# Design review of an antibody Fv against ferredoxin

Target, ferredoxin: MAKINVKGYGTYTIENGTKLVNALEDHGVDILHRCGGKARCTTCRVEVLAGDLGAMNEMEQALIQSKGLPDNVRLSCQVTVQEDADIVPVMTVQKDGLDPGPRPAE

Starting Fv, numbered sequentially along each chain: VH: QVQLVQSGAEVKKPGASVKVSCKGSGYNFKKHFIHWVRQAPGQRLEWIGEIFPKFSVTKYNQKFKGRVTLTVDISASTAYMELSSLRSEDTAVYYCARLGKESDSDIWGQGTLVTVSS VL: DVVMTQSPLSLPVTPGEPASISCRSSQSLFESPDNDGLNWYLQKPGQSPQLLIYGGSNRASGVPDRFSGSGSGTDFTLKISRVEAEDVGVYYCMQDLEDPLTFGQGTKVEIK

The two are predicted to dock like this:
């Protein structure tokens, strides 16, 4: 179990091995995932304020490098929860007024 | 000086395969996606897929449903697109490109005409 | 797939006059501030496509300042403030927010 603090929403206890974007959505965080978790878009990005979301997979690394995203940004659709972290969802339904997109595969 | 140079035109029969090469020069080949895009005569551009050479991470347009394979040879700074089970509707100009916002300019190959006729 | 719809599909122009091309997407292309997943390309006859505008409104390197992109969300516009003879060709919008990447039908710009 890991504790994920989501700025503006709350702190959630999430089972290790769970995909972060789906765990956030299941806890009521309205984070966007417009491409459906396929590492095409960056709407599922979170900023890491504290803690560690673990190693990036190669798909996440490729997209972050190609888009030039900051060092403190992770793609929640490519993150498997393993450790405690404090994060900020960057794009959300309530802030951006957009449909979140298809639910990412588990 | 940054450029992508593609292999020459090909004529194929239905059911055959084609492999188009795309050699990059003048930039760090392994750290940029290579996209493949085709254009049938008089039609819009159609995205085939992409590969990130450093990790050989690929994505494919599902329209091609297992008929396309993207590969790279990093030591030769060359990307390849292989399209199998060719049909007459696969007749098109095939482009490789370094697309996207990671640079302030796109680089496109000159195009490779693939003609599929019986 | 995200459907990209351009209008007009044919645009005869007189050199020196402005031109405007519209692109509409079936879904919002907003990705981040100052960066929509919308790009504009020009394909001159017999040539590869060339990037004009990326991220909705950012002019690509080497593109003349008579080209500008505007709009956000689902509605985008490419403007040419003063068309020159070298601007003839087919203009495409393209979205890169969702898989597969998709292009509009094209707008053929030609001298009348």
């Amino acid at each position: 179990m890991a504790k994920i603090n989501v700025k503006g929403y709350g702190t959630y206890t999430i089972e290790n091995g769970t995909k972060l974007v789906n765990a956030l959505e299941d806890h009521g965080v309205d984070i966007l995932h417009r491409c459906g978790g396929k590492a095409r878009c960056t709407t599922c990005r979170v900023e890491v304020l504290a803690g560690d979301l673990g190693a990036m997979n190669e798909m996440e690394q490729a997209l972050i490098q190609s888009k030039g995203l900051p060092d403190n940004v992770r793609l929640s659709c490519q993150v498997t929860v393993q450790e405690d972290a404090d994060i900020v969802p960057v794009m959300t339904v309530q802030k951006d007024g957009l449909d979140p997109g298809p639910r990412p595969a588990e | 000086q940054v450029q992508l140079v593609q292999s020459g035109a090909e004529v194929k029969k239905p059911g055959a395969s084609v492999k188009v090469s795309c050699k990059g020069s003048g930039y760090n080949f392994k750290k940029h996606f290579i996209h493949w895009v085709r254009q049938a005569p008089g039609q819009r551009l159609e995205w085939i897929g992409e590969i990130f050479p450093k990790f050989s991470v690929t994505k494919y347009n599902q329209k091609f449903k297992g008929r396309v394979t993207l590969t790279v040879d990093i030591s030769a700074s060359t990307a390849y697109m292989e399209l199998s089970s060719l049909r007459s509707e696969d007749t098109a100009v095939y482009y490789c490109a370094r697309l996207g916002k990671e640079s302030d300019s796109d680089i496109w190959g000159q195009g490779t005409l693939v003609t599929v006729s019986s | 797939d995200v459907v990209m719809t351009q209008s007009p599909l044919s645009l005869p122009v007189t050199p020196g006059e402005p031109a405007s091309i519209s692109c509409r997407s079936s879904q919002s292309l907003f990705e981040s501030p100052d960066n929509d997943g919308l790009n504009w390309y020009l394909q001159k006859p017999g040539q590869s496509p060339q990037l004009l505008i990326y991220g909705g409104s950012n002019r690509a390197s080497g593109v003349p300042d008579r080209f500008s992109g505007s709009g956000s969300g689902t509605d985008f516009t490419l403007k040419i403030s003063r068309v020159e003879a070298e601007d003839v060709g087919v203009y495409y919008c393209m979205q890169d927010l969702e898989d597969p990447l998709t292009f509009g039908q094209g707008t053929k710009v030609e001298i009348k």

All structures and binding effects described here were predicted by computation, not measured.

## CDR-H2, CDR-H3 and the VL loops

Round 1 combined VH Phe52Gln with VL Leu97Phe. VH Phe52 had rested against the target's helical Ala62 and Gln65, and VL Leu97 against its loop residue Cys41. Predicted binding was worse than that of the starting design, which remained the current lead. The glutamine kept only Ala62, while the new phenylalanine reached target Arg34, Cys41 and Thr43. Losing an aromatic face on the helix may have outweighed the added loop contacts, though the changes were not separated.

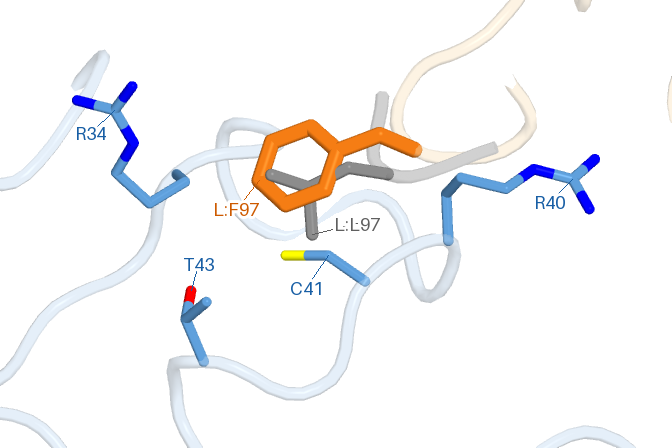
VL Leu97Phe beside target Arg34, Arg40, Cys41 and Thr43, with the old side chain gray, the new one orange and target residues blue. Throughout, dashed lines are the polar contacts of just the one model drawn; a bond that most other predictions lack is treated as absent in the text.

Round 2 paired VH Glu102Gln with VL Ser32Trp. The glutamate had grazed target Ser66, and the serine target Arg45 and Met91. Modelling indicated essentially unaltered binding, and neither change was kept. The glutamine brushed target Lys67 and Gly68, and the tryptophan lay against target Arg45 and Leu69, apparently adding contact of little net value.

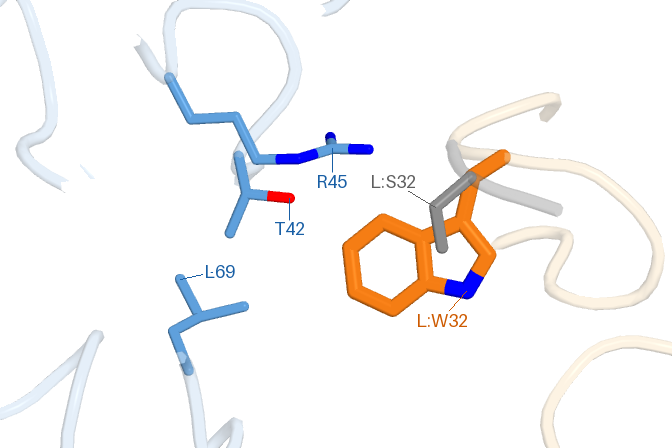
VL Ser32Trp with target Thr42, Arg45 and Leu69.

Round 3 made VL Ser28Tyr and VL Ser32Arg. The first serine had formed a backbone hydrogen bond to target Arg34, while the second lightly touched target Arg45 and Met91. Predicted engagement of the target stayed about level, leaving the current lead in place. The tyrosine found no lasting contact, and the arginine settled against target Arg34 and Cys41. VL Asp99 also stopped packing against target Arg40, so gains and losses may have cancelled.

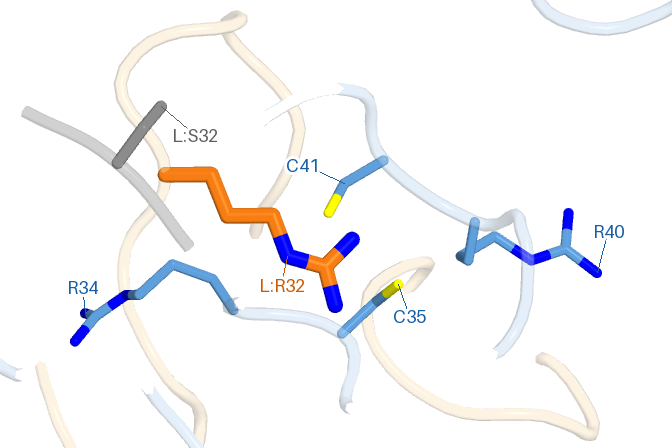
VL Ser32Arg with target Arg34, Cys35, Arg40 and Cys41, the old binder overlaid on the new pose.

Round 4 introduced VH Lys59Val and VL Leu97Asn. The lysine had hydrogen-bonded to the backbone of target Lys38 and Ala39, close to the like charge of target Arg40, and the leucine had contacted target Cys41. The computed effect was a large decrease in binding, and the pair was dropped. The variant could not be placed reliably on the target, so its contacts were unknown. Either the lost hydrogen bonding or the lost hydrophobic side chain could have been responsible.

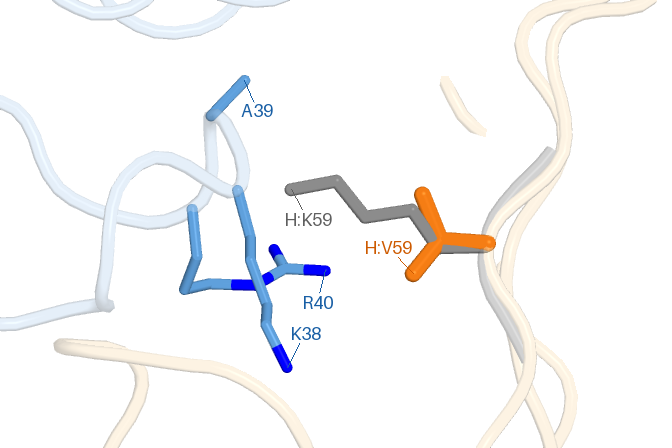
VH Lys59Val with target Lys38, Ala39 and Arg40, the variant overlaid on the earlier design's pose.

## The VL loops near target Arg40, Thr42 and Met91

Round 5 tested VL Ser32Tyr with VL Asp96Glu. Both original residues had made only glancing contacts, the serine with target Arg45 and Met91 and the aspartate with target Arg40. The pair appeared to have no effect on predicted binding and was not retained. The tyrosine leaned on Met91, the glutamate still only skimmed Arg40, and VL Glu31 gained packing against target Thr43. Tryptophan, arginine and tyrosine had now all been accommodated at VL 32, each alongside another change, suggesting spare room but little reward for filling it.

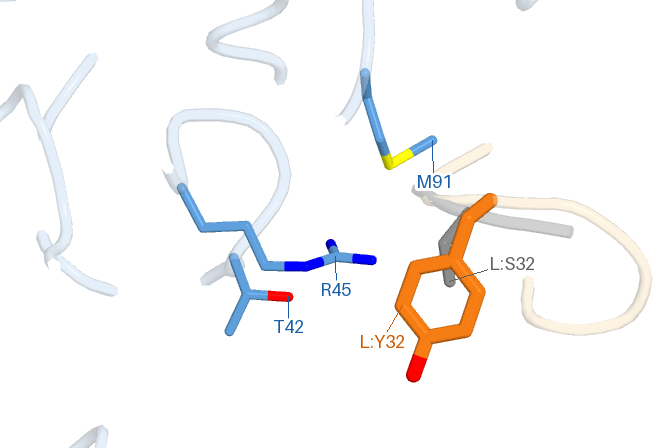
VL Ser32Tyr with target Thr42, Arg45 and Met91, the old binder overlaid on the new pose.

Round 6 combined VL Glu31Ile and VL Asp36Asn. The glutamate had hydrogen-bonded to target Thr42, including its backbone, while the aspartate had no stable target contact. Predicted binding was on par with that of the current lead, which stood. The isoleucine only grazed target Thr43, Met91 and Leu98, and the asparagine remained unengaged. VH Phe55 gained packing against target Ala62, and VL Asp99 lost its packing against target Arg40. The bonds to Thr42 seemed dispensable, perhaps because water could replace them at little cost.

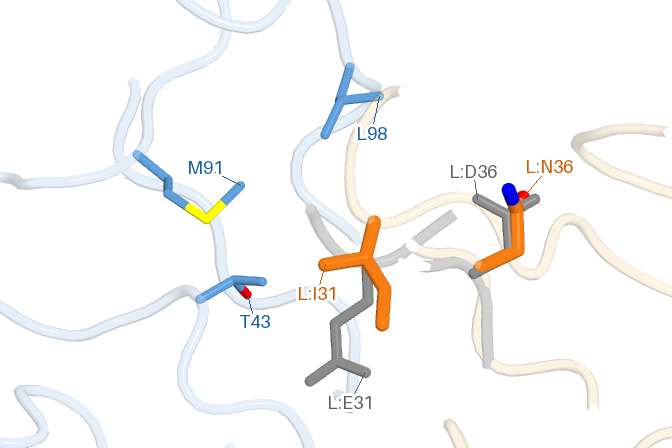
VL Glu31Ile and VL Asp36Asn with target Thr43, Met91 and Leu98, the old binder overlaid on the new pose.

## The VH loops along the target's loop and helix

Round 7 made VH Lys59Val alone, replacing the lysine that bonded to the backbone of target Lys38 and Ala39. Modelling indicated severely impaired binding, and the lysine stayed. Again no dependable bound arrangement emerged. This change was therefore sufficient for a loss like that in round 4. Valine is short and has no side-chain donor, and the backbone bonds were probably worth more than any relief from repulsion near target Arg40.

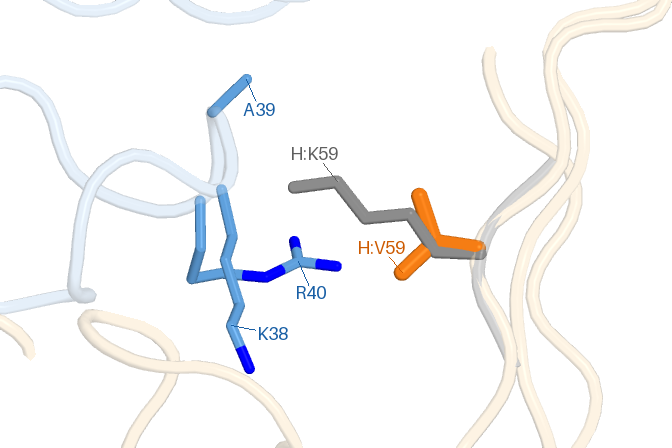
VH Lys59Val with target Lys38, Ala39 and Arg40, the variant overlaid on the earlier design's pose.

Round 8 tested VH Phe52Pro, replacing the ring that lay against target Ala62 and Gln65. Predicted engagement waned sharply, and the change was discarded. Proline held only Ala62, which VH Phe55 now also contacted. Like glutamine in round 1, it probably covered the helix less well than phenylalanine, and its constrained backbone may also have strained CDR-H2.

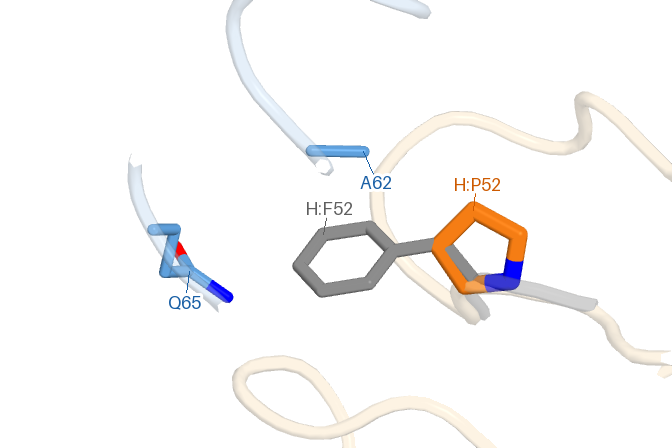
VH Phe52Pro with target Ala62 and Gln65.

Round 9 reversed a charge with VH Lys101Asp, where the lysine had brushed target Ser66 and Lys67. The computed effect on binding was negligible, so the current lead was kept. The aspartate sat against Ser66 but formed no salt bridge with Lys67, suggesting that charge mattered little at this position.

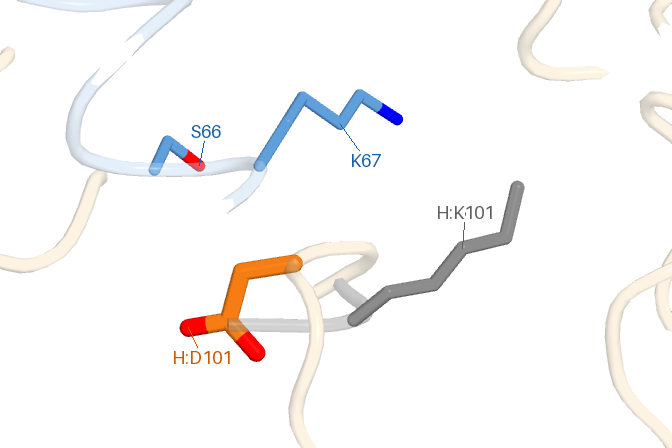
VH Lys101Asp with target Ser66 and Lys67.

## CDR-L3 and the target loop from Arg34 to Cys41

Round 10 joined VL Leu97Phe with VL Asp99Phe. The leucine had touched target Cys41, and the aspartate had both packed against target Arg40 and formed a salt bridge with it. The pair appeared to impair predicted binding greatly and was rejected. No trustworthy complex was available to inspect. Removing the arginine's acidic partner was a plausible cause, but VL Leu97Phe, also present in round 1, could have contributed.

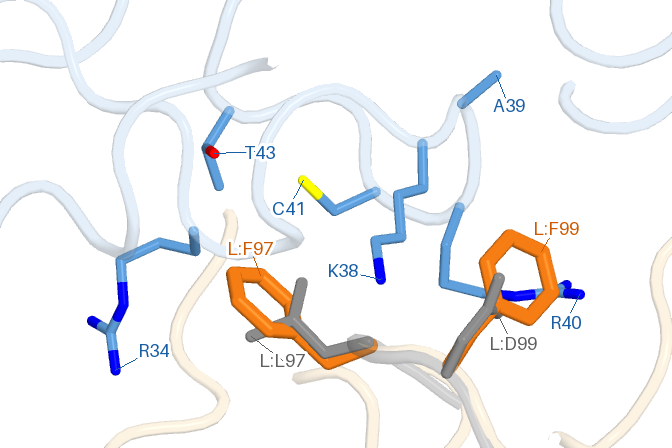
VL Leu97Phe and VL Asp99Phe with target Arg34, Lys38, Ala39, Arg40, Cys41 and Thr43, the variant overlaid on the earlier design's pose.

Round 11 made VL Leu97Asp alone, at the contact with target Cys41. Predicted binding was comparable to that of the current lead, and leucine was retained. The aspartate only skimmed target Cys35 and Arg40, and VL Glu31 lost a hydrogen bond to target Thr42. On the target helix, VH Phe52 gained Ser66, VH Phe55 gained Ala62, and VH Lys54 bonded to Gln65. Leucine thus seemed inessential, possibly because the helix contacts compensated.

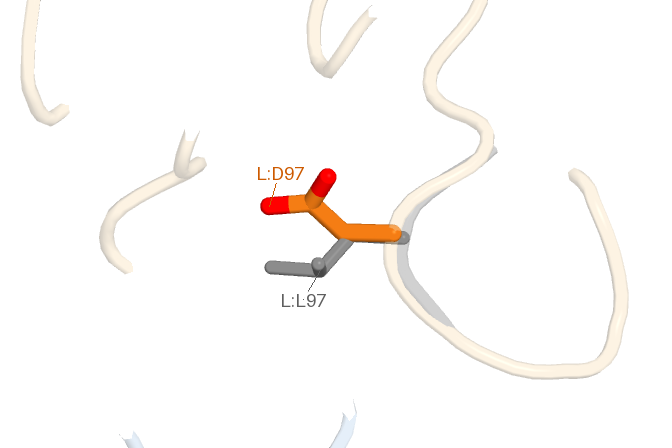
VL Leu97Asp, the old binder overlaid on the new pose, with no target residue near enough to draw.

Round 12 tested VL Glu98Phe. The glutamate had made only marginal contact with target Arg34, Cys35 and Arg40. Predicted engagement strengthened, and this variant became the current lead. The phenylalanine packed against Arg34 and Cys35. The glutamate had formed no salt bridge despite the nearby arginines, so a ring able to lie against arginine and cysteine side chains probably used the space better.

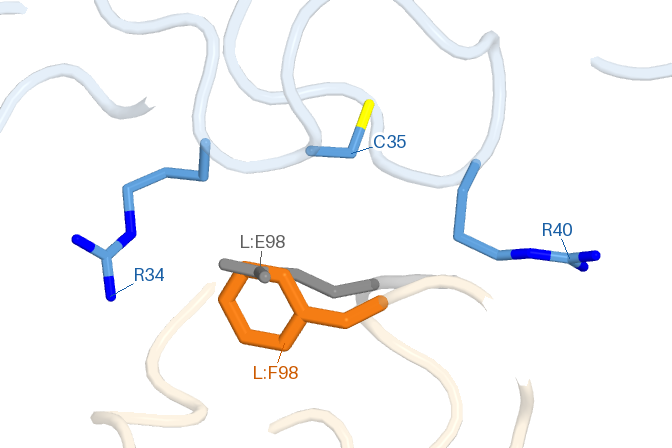
VL Glu98Phe with target Arg34, Cys35 and Arg40.

## CDR-H3, with CDR-L1 and CDR-H2

Round 13 added VH Leu99Met and VH Ser105Leu to that lead, at positions with no consistent target contact. Modelling indicated greatly improved binding, and both were carried forward. The methionine just reached target Ser66, and the new leucine had no stable contact. Elsewhere, VH Phe52 gained packing against Ser66, while VH Lys54 and VH Ser103 hydrogen-bonded to target Gln65 and Lys67, respectively. VL Phe30 lost target Met91, VL Glu31 a bond to target Thr42, and VL Phe98 its packing against target Arg34.

The changed residues' own contacts did not explain so large a gain. One or both may have reshaped CDR-H3 and seated VH better on the helix, although the same VH Phe52 and VH Lys54 contacts had appeared in round 11 without net benefit.

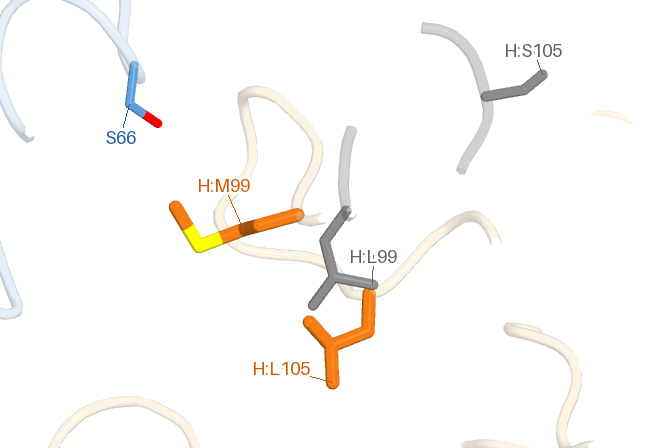
VH Leu99Met and VH Ser105Leu with target Ser66.

Round 14 combined VH Asp104Glu and VL Phe30Gln. The aspartate had lacked a steady target partner, while the phenylalanine had contacted target Leu98 and made a backbone hydrogen bond to target Arg34. The computed effect was an increase in binding, and the pair joined the current lead. The glutamine preserved both interactions, and the glutamate remained unengaged. VH Lys101 gained a backbone hydrogen bond to target Lys67, while VL Glu31 and VL Ser32 lost packing against target Cys41 and Met91, respectively. A further adjustment of CDR-H3 may have helped, but neither change could be credited alone.

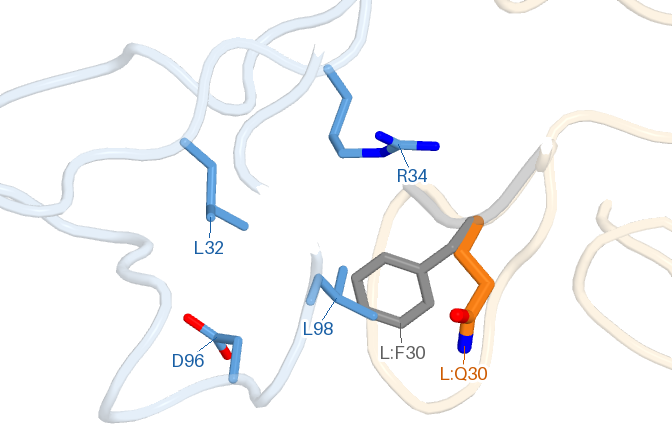
VL Phe30Gln with target Leu32, Arg34, Asp96 and Leu98.

Round 15 paired VH Phe55Gln with VH Met99Gln. The phenylalanine had covered target Glu58, Gln61, Ala62 and Gln65, and the methionine had grazed target Ser66. The pair appeared to leave predicted binding unaffected and was not adopted. VH Gln55 packed against Glu58 and hydrogen-bonded to Gln61 and Gln65, while VH Gln99 still only brushed Ser66. At target Gln65, VH Phe52 gained packing and VH Lys54 lost its bond. Polar contacts plausibly substituted for aromatic packing on this polar stretch of helix.

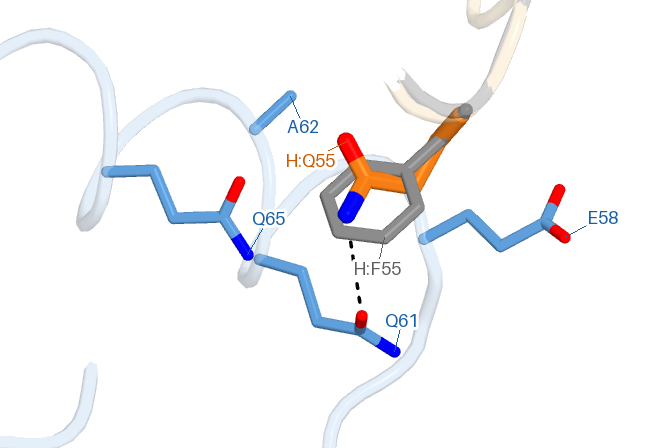
VH Phe55Gln with target Glu58, Gln61, Ala62 and Gln65.

## The whole interface

The best design came from round 14 and carried VH Leu99Met, Asp104Glu and Ser105Leu with VL Phe30Gln and Glu98Phe. It was predicted to bind far better than the start, with a confidently modelled interface.

Final Fv: VH: QVQLVQSGAEVKKPGASVKVSCKGSGYNFKKHFIHWVRQAPGQRLEWIGEIFPKFSVTKYNQKFKGRVTLTVDISASTAYMELSSLRSEDTAVYYCARMGKESELDIWGQGTLVTVSS VL: DVVMTQSPLSLPVTPGEPASISCRSSQSLQESPDNDGLNWYLQKPGQSPQLLIYGGSNRASGVPDRFSGSGSGTDFTLKISRVEAEDVGVYYCMQDLFDPLTFGQGTKVEIK

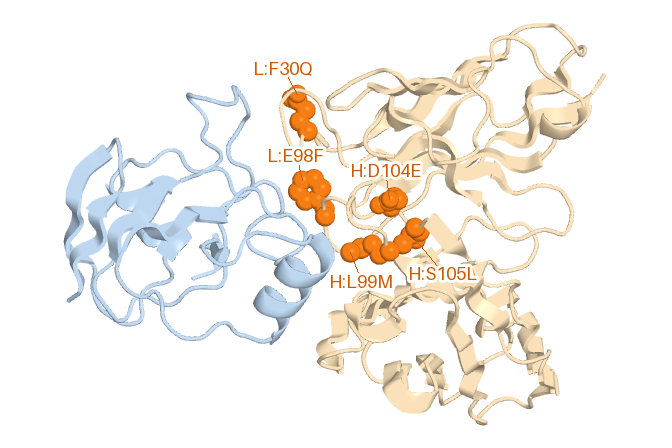
The final complex, with the target pale blue, the binder pale orange and side chains that differ from the start as orange spheres.

At the target's Arg34 to Cys41 loop, the predictions favored a long hydrogen-bond donor, VH Lys59, reaching the backbone of target Lys38, and an aromatic ring at VL 98, which finally lay against target Cys35 and Pro102. Target Arg40 was held by the acids VH Glu50 and VL Asp99 and by VL Leu101, though none was tested alone.

On the target helix, they favored an aromatic VH Phe52 against target Ala62 and Ser66, accompanied by the unvaried VH Phe33 and Val57. The preferred CDR-H3 carried VH Met99, Glu104 and Leu105 and offered hydrogen bonds to target Lys67 from VH Ser103 and the VH Lys101 backbone. VH 55 accepted a ring or an amide, and VL 31 and 32 appeared permissive.

The predictions argued against valine at VH 59 and proline at VH 52. Less certainly, because the evidence came from paired changes, they also disfavored glutamine at VH 52 and replacing the acid at VL 99 with a hydrophobic ring.